A nanobody against the acyl-CoA thioester hydrolase YbgC

The surface of YbgC covered by the nanobody comprised the N-terminal strand, a neighboring strand and loop, and part of a helix.

Target sequence: MSKMLFRWPIRVYYEDTDASGVVYHARYLFFYERARTEMLREKGYNQQYMLDKQVGFVVSRMTIDYRKPAKLDDQLVVESEIMSIRGASLTFIQRIVDCKGLVISNAECLVVCVNSSQMKPIALPKSIVAEFK

Starting nanobody: QVQLVESGGGLVQAGGSLRLSCAASGFTISGSNSHWYRQAPGKEREWVAAILGPGDTTHYADSVKGRFTISRDNAKNTVYLQMNSLKPEDTAVYYCNVYAPESRRWTTEYWGQGTQVTVSA

Predicted complex (target, then binder):
């Protein structure tokens, strides 16, 4: 069995942690979002492309499991894959791993492609479907 | 064709030794991050050991430290797990897991199909 994964490095900074030095649970959302953003950017779907094509991606649903706390100055990697593509939506499967490759968090994220001016669902660009399938 | 194939499992008495092999074909294992996992019946899959490339840094679960040694032979494109002083609680299916870089930000994760290790009392 094999699967293609996008890997995005994260270092945990003071701003990510609570008073005990562990990452505040809401910060994991930002780590996951940064990774999705950079995955699309690497395939040419950066901020300028989104503006030019009036395309936006909005999170419709997200599920997160917290398995092991991350701590200040940890070097983590967010691993991302697209599990499914539907007419207007992408389902991302993501996880955060530590420097040993052990999973500290899992996530599933449903993202809907919208027309950014009207915020109505639109079909995914065919180029995205081709790039990630 | 890309695959990982584990071998070297079997039945062994407590205190004995086995050497597991994980042979990669269709990609280069040199510089990759490679792991061994195990799963006993009715239990969740448990991490056992890692060898992380490119520096070949090794890490072990506490339950196997001092008894198991992970290694990699780049010429044979193979990862090994030397298991010494085996205990009945080491009985499990052992899986090889490899992350092979495709580029700076893309990697392929591979899993083998597993090899059975049974340690009798």
């Amino acid at each position: 069995m094999s699967k293609m994964l996008f890997r995005w490095p994260i270092r945990v900074y003071y701003e990510d942690t609570d008073a005990s030095g562990v990452v505040y649970h809401a910060r994991y959302l930002f780590f996951y979002e940064r990774a999705r953003t950079e995955m699309l950017r690497e395939k040419g779907y950066n901020q300028q492309y989104m503006l030019d094509k009036q395309v936006g991606f909005v999170v419709s649903r997200m599920t997160i499991d917290y398995r092991k706390p991350a701590k200040l100055d940890d070097q983590l990697v967010v691993e991302s894959e697209i599990m499914s593509i539907r007419g207007a939506s992408l389902t991302f499967i993501q996880r955060i791993v530590d420097c040993k490759g052990l999973v500290i968090s899992n996530a599933e994220c449903l993202v809907v492609c919208v027309n950014s001016s009207q915020m109505k669902p639109i079909a995914l660009p065919k180029s995205i479907v081709a790039e990630f399938k | 064709q890309v695959q990982l194939v584990e071998s070297g499992g079997g039945l062994v008495q407590a205190g004995g030794s086995l050497r597991l092999s994980c042979a990669a074909s269709g990609f280069t294992i040199s510089g990759s991050n490679s792991h061994w996992y195990r799963q006993a019946p009715g239990k969740e899959r448990e991490w056992v050991a890692a060898i992380l490339g490119p520096g070949d840094t090794t890490h072990y679960a506490d339950s196997v430290k001092g008894r198991f040694t992970i290694s990699r032979d780049n010429a044979k494109n193979t990862v090994y797990l030397q298991m010494n002083s085996l205990k009945p609680e080491d009985t499990a299916v052992y899986y090889c897991n490899v992350y092979a870089p495709e580029s700076r930000r893309w990697t392929t994760e591979y899993w083998g199909q597993g090899t059975q290790v049974t340690v009798s009392a």

Residues are numbered sequentially along each chain, not by an antibody scheme. The nanobody's CDR3 ran alongside the target's first strand, making backbone hydrogen bonds to Lys3, Leu5 and Arg7, while CDR1, CDR2 and the framework covered the target's loop from Lys100 to Leu102. All complexes here were modeled, and every binding outcome is a prediction drawn from them, not a measurement.

1. E102F replaced a CDR3 glutamate that lay against the target's Met4. The mutant was predicted to bind worse than the starting design. It could not be placed reliably on the target, so it was unclear whether the ring's bulk or the lost charge mattered.

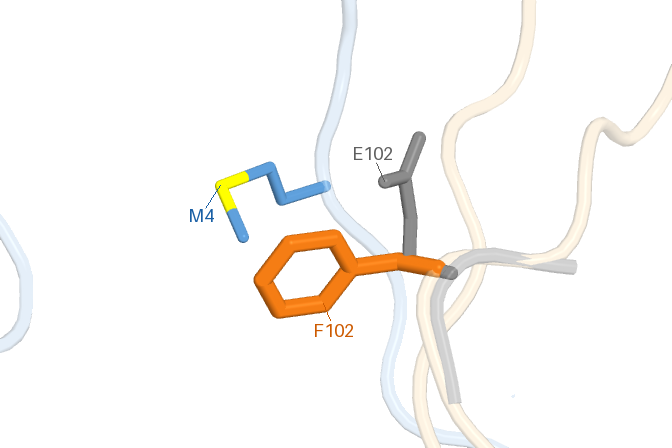
E102F beside the target's Met4, with the old side chain gray, the new one orange and target residues blue. Only one of the repeated predictions is pictured each time, with dashes for its possible hydrogen bonds; the description keeps to bonds found in a majority of the models.

2. W106I and E109D both altered CDR3. Trp106 had touched the target's Met4, Leu5, Phe6, Met39 and Lys43 and hydrogen-bonded to Glu42; Glu109 had formed salt bridges with the target's Lys3 and Arg95. The pair came out behind in the prediction, without a dependable model. Both new side chains were smaller and may have fallen short of these partners.

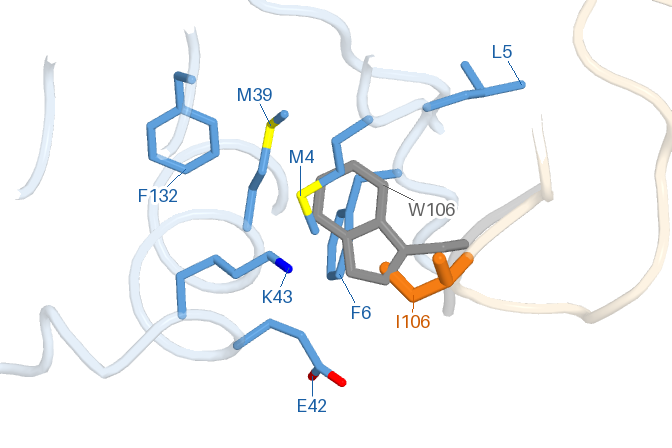
W106I with the target's Met4, Leu5, Phe6, Met39, Glu42, Lys43 and Phe132.

3. R105S accompanied E109D, which shortened the acid facing the target's Lys3 and Arg95. In CDR3, Arg105 had rested on the target's Phe6, Trp8, Pro9 and Glu42. Predicted binding was reduced, and the binding mode was uncertain. Serine probably could not cover that patch, although either replacement could have been responsible.

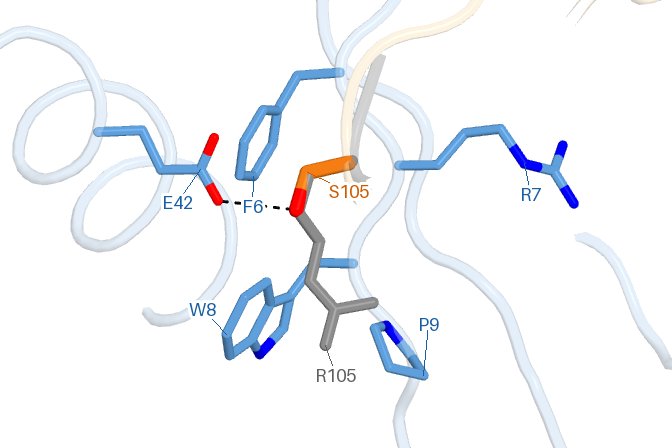
R105S with the target's Phe6, Arg7, Trp8, Pro9 and Glu42.

4. W106M removed the indole lying between the target's strand and helix, and Y110V removed a CDR3 ring touching the target's Ser2. Together they were predicted to diminish binding. No trustworthy complex emerged. Flexible methionine may have been a poor substitute for a broad, rigid ring, but its effect was not isolated.

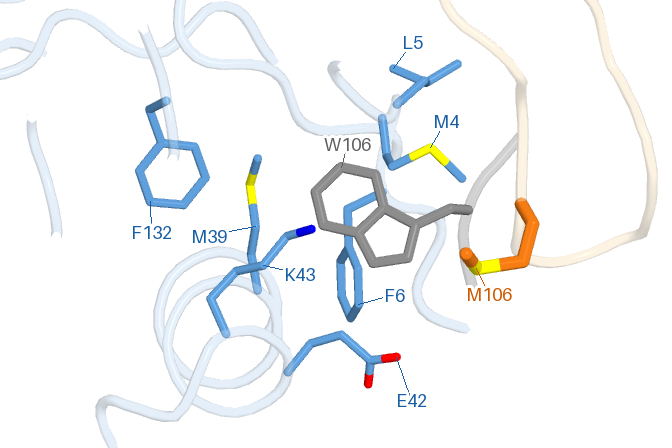
W106M with the target's Met4, Leu5, Phe6, Met39, Glu42, Lys43 and Phe132.

5. R105I and Y110H replaced the arginine over the target's Trp8 and the tyrosine beside its Ser2. This mutant was predicted to bind worse, with no settled placement. Branched isoleucine may have lacked arginine's reach, though the histidine could also have contributed.

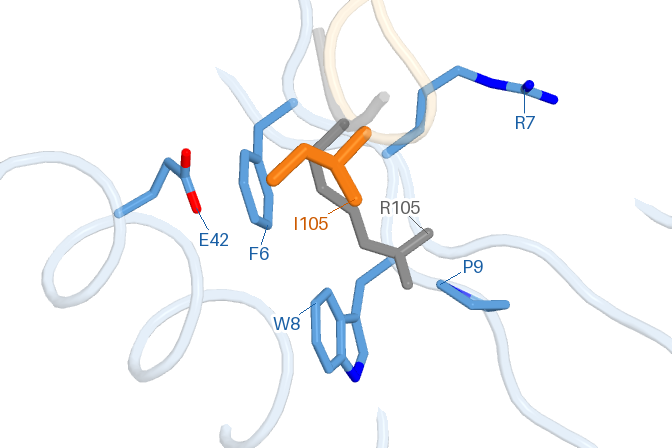
R105I with the target's Phe6, Arg7, Trp8, Pro9 and Glu42.

6. E109S alone removed the acid that bridged the target's Lys3 and Arg95 and touched Leu5. Predicted binding was reduced. The model was too uncertain to show contacts, but this single replacement suggested that a long acidic side chain suited those two positive charges.

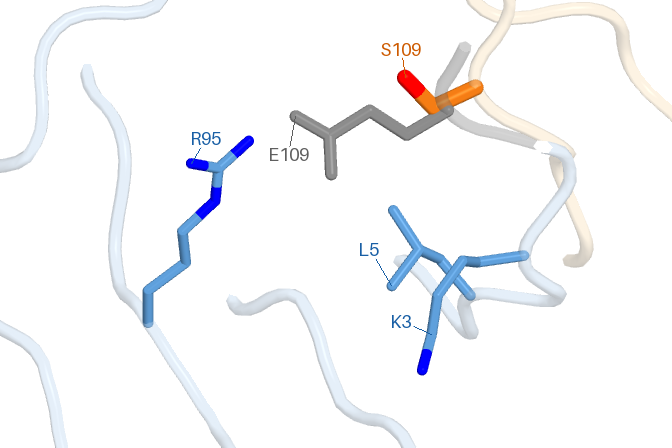
E109S with the target's Lys3, Leu5 and Arg95.

7. Y110T replaced only the tyrosine lying against the target's Ser2. The mutant came out far ahead in the prediction and became the best design so far. Thr110 hydrogen-bonded to Ser2, suggesting that a short hydroxyl side chain suited this polar spot. Elsewhere, the binder's Glu44 gained a salt bridge with the target's Arg67, and its Tyr99 gained packing and a hydrogen bond with the target's Glu79. The binder's Thr107 lost side-chain packing with Leu5.

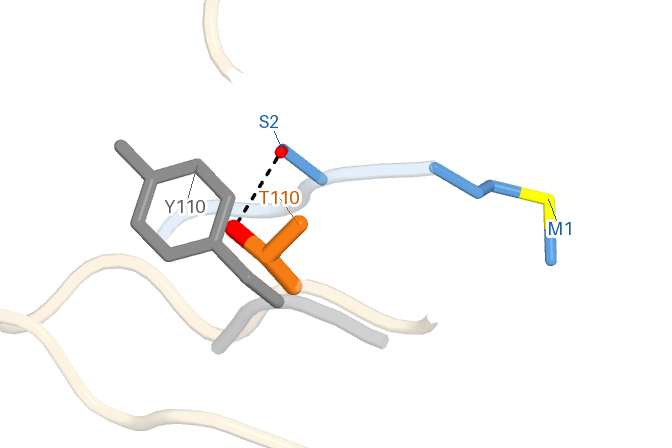
Y110T with the target's Met1 and Ser2.

8. H59F and T107V were added to that design. His59 in CDR2 had touched the target's Lys100; Thr107 in CDR3 had touched Arg7 and made a backbone hydrogen bond to Leu5. The pair was predicted to boost binding and was carried forward. The contacts stayed the same and so offered no explanation. Either less polar side chain might have better suited the hydrocarbon stem of its lysine or arginine partner.

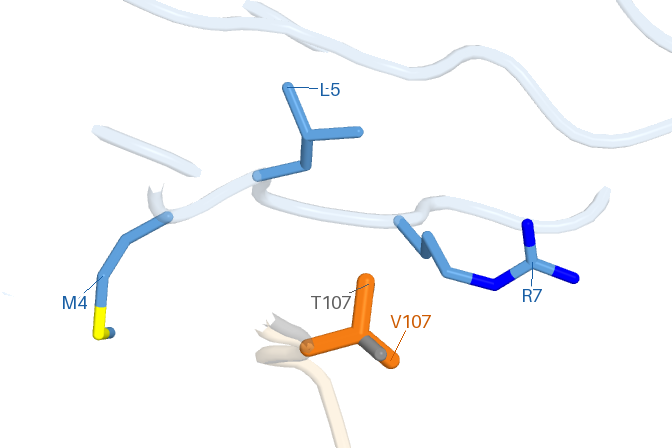
T107V with the target's Met4, Leu5 and Arg7.

9. D56G removed a CDR2 aspartate with no lasting target contact. Predicted binding was essentially unchanged, and the replacement was not kept. Glycine made no stable contact either, consistent with a position outside the interface.

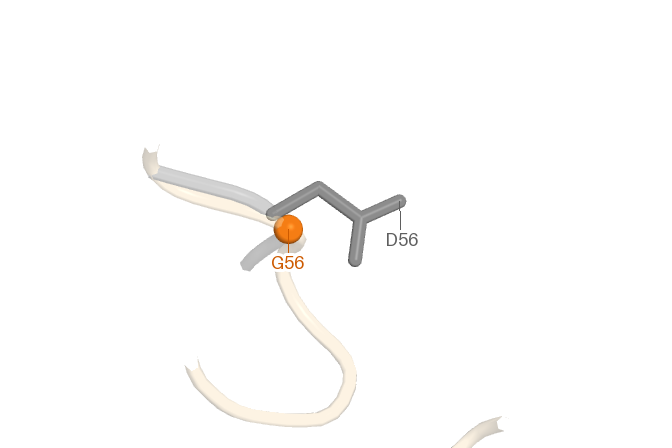
D56G, with no target residue near enough to be drawn.

10. V107T restored the threonine facing the target's Arg7, while T108E replaced a CDR3 threonine that only grazed the target's Ser2, Lys3 and Met4. The mutant fell far behind the best design so far in the prediction and had no reliable model. Since Thr107 had been accommodated earlier, Glu108 was the likelier cause, perhaps by disturbing the strand pairing, but it was not tested alone.

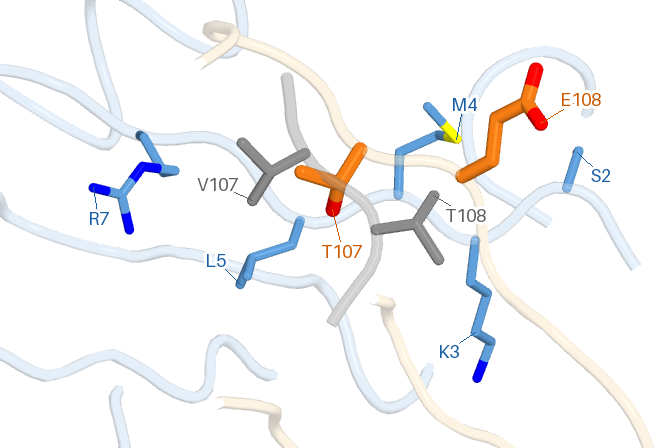
V107T and T108E with the target's Ser2, Lys3, Met4, Leu5 and Arg7.

11. Y99K and R104P both lay in CDR3. Tyr99 had touched the target's Leu5, Arg7 and Glu79 and hydrogen-bonded to Glu79 and Arg95; Arg104 had no persistent partner. Predicted binding stayed about the same, and neither replacement was retained. Lys99 formed a salt bridge with Glu79 but approached the positive Arg7 and Arg95, so attraction and repulsion may have canceled. Pro104 remained unengaged, while the binder's His35 and Leu52 regained their starting contacts with the target's Gly101 and Lys100.

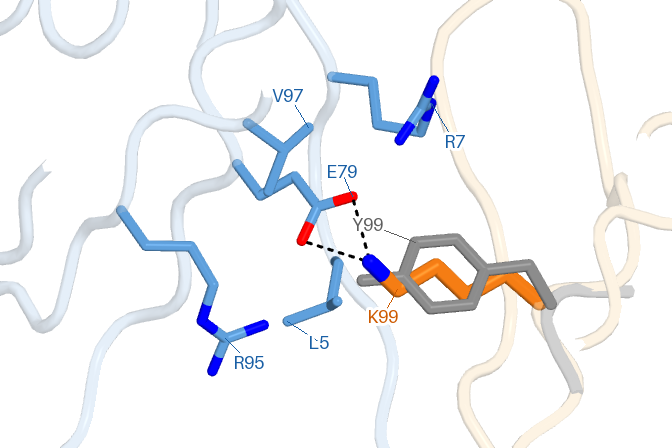
Y99K with the target's Leu5, Arg7, Glu79, Arg95 and Val97.

12. F59Q replaced the ring on the target's Lys100, and R105K the arginine spanning its Phe6, Trp8, Pro9 and Glu42. This mutant was predicted to bind far worse. Gln59 hardly reached Lys100. Lys105 kept the backbone bond to Arg7 and formed a salt bridge with Glu42, but lost Pro9. Poorer packing at either site may have outweighed the new charge pair.

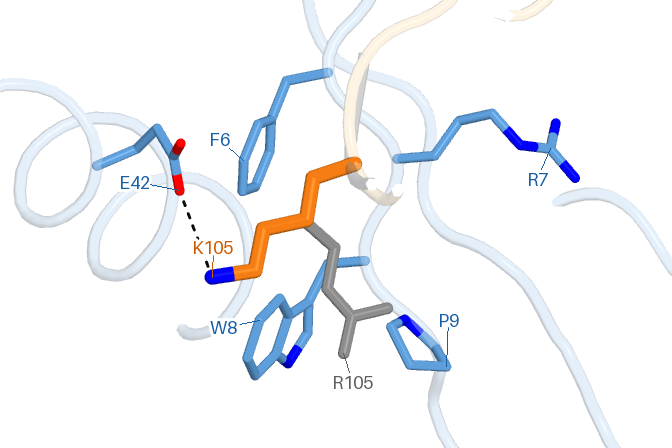
R105K with the target's Phe6, Arg7, Trp8, Pro9 and Glu42.

13. N33D altered a CDR1 asparagine that brushed the target's Arg7, and Y99K again replaced the tyrosine bonded to Glu79 and Arg95. Predicted binding was improved, making this the best design so far. Lys99 bridged to Glu79 and remained near Arg7, but no longer near Arg95; the binder's His35 and Leu52 again met the target's loop. Asp33 also only skimmed Arg7, yet may have eased the local excess of positive charge. That would fit the neutral result for Lys99 in mutant 11, although Pro104 clouded the comparison.

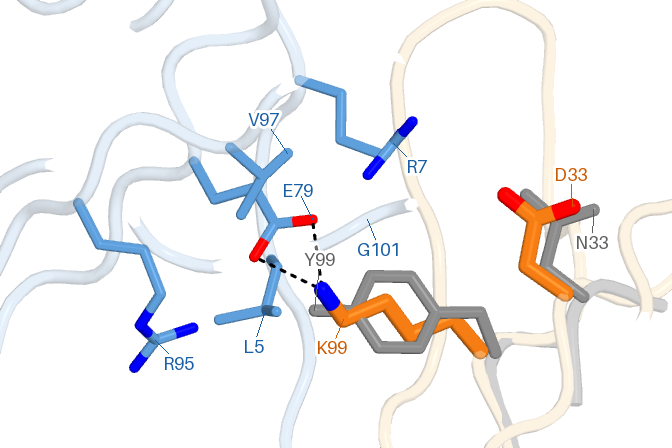
Y99K and N33D with the target's Leu5, Arg7, Glu79, Arg95, Val97 and Gly101.

14. L52I changed a CDR2 leucine resting on the target's Lys100, and K99G removed the lysine paired with its Glu79. The combination was predicted to diminish binding and was set aside. Ile52 still touched Lys100, whereas Gly99 held no target contact, making the missing lysine the more plausible cause.

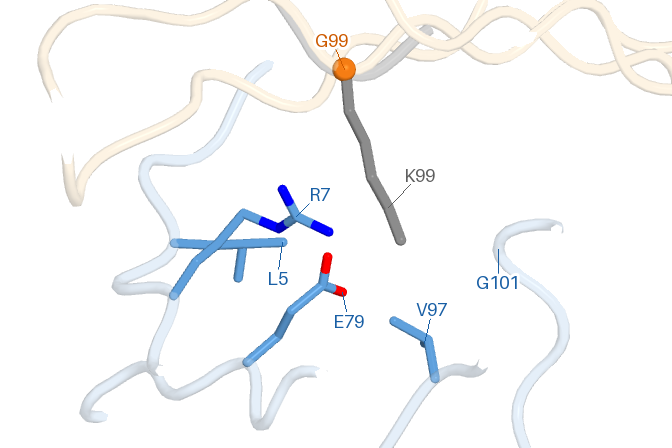
K99G with the target's Leu5, Arg7, Glu79, Val97 and Gly101.

15. K99A and E109Q neutralized the lysine paired with the target's Glu79 and the glutamate paired with its Lys3 and Arg95. The mutant came out behind in the prediction. Ala99 had no steady partner. Gln109 kept its backbone bond to Lys3 and its packing on Leu5, but made no salt bridges. The lost charge pairs probably outweighed any relief from nearby like charges.

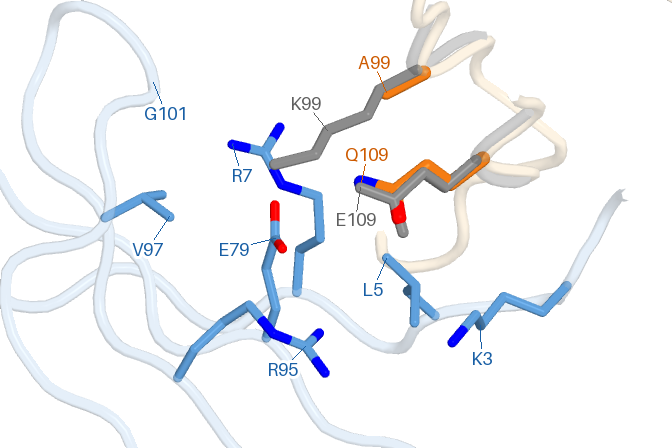
K99A and E109Q with the target's Lys3, Leu5, Arg7, Glu79, Arg95, Val97 and Gly101.

The best design overall was mutant 13, carrying N33D, H59F, Y99K, T107V and Y110T. It had a confidently modeled interface and was predicted to bind far better than the starting nanobody.

Final nanobody: QVQLVESGGGLVQAGGSLRLSCAASGFTISGSDSHWYRQAPGKEREWVAAILGPGDTTFYADSVKGRFTISRDNAKNTVYLQMNSLKPEDTAVYYCNVKAPESRRWVTETWGQGTQVTVSA

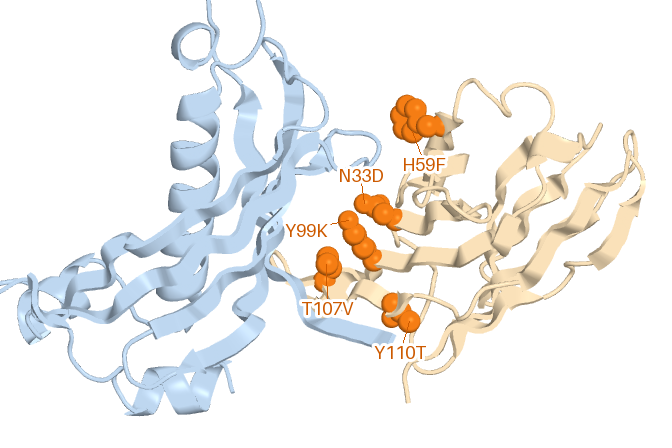
The final complex, with the target pale blue, the binder pale orange and side chains differing from the start as orange spheres.

The predictions favored a binder whose backbone paired with the target's first strand from Met1 to Arg7. Along it, the preferred binder side chains were Glu102 against Met4, long Arg105 over Phe6, Trp8 and Pro9, broad Trp106 between strand and helix, Glu109 for Lys3 and Arg95, and small, polar Thr110 for Ser2. Binder position 99 did best with a side chain reaching the target's Glu79, particularly lysine accompanied by Asp33. Nonpolar Phe59 and Val107 were favored as a pair, against the target's Lys100 and Arg7. The models argued against phenylalanine at 102 and shortening or neutralizing Glu109. Less certainly, because the replacements came in pairs, they disfavored replacing Arg105 or Trp106, glutamine at 59, glutamate at 108, and glycine or alanine at 99.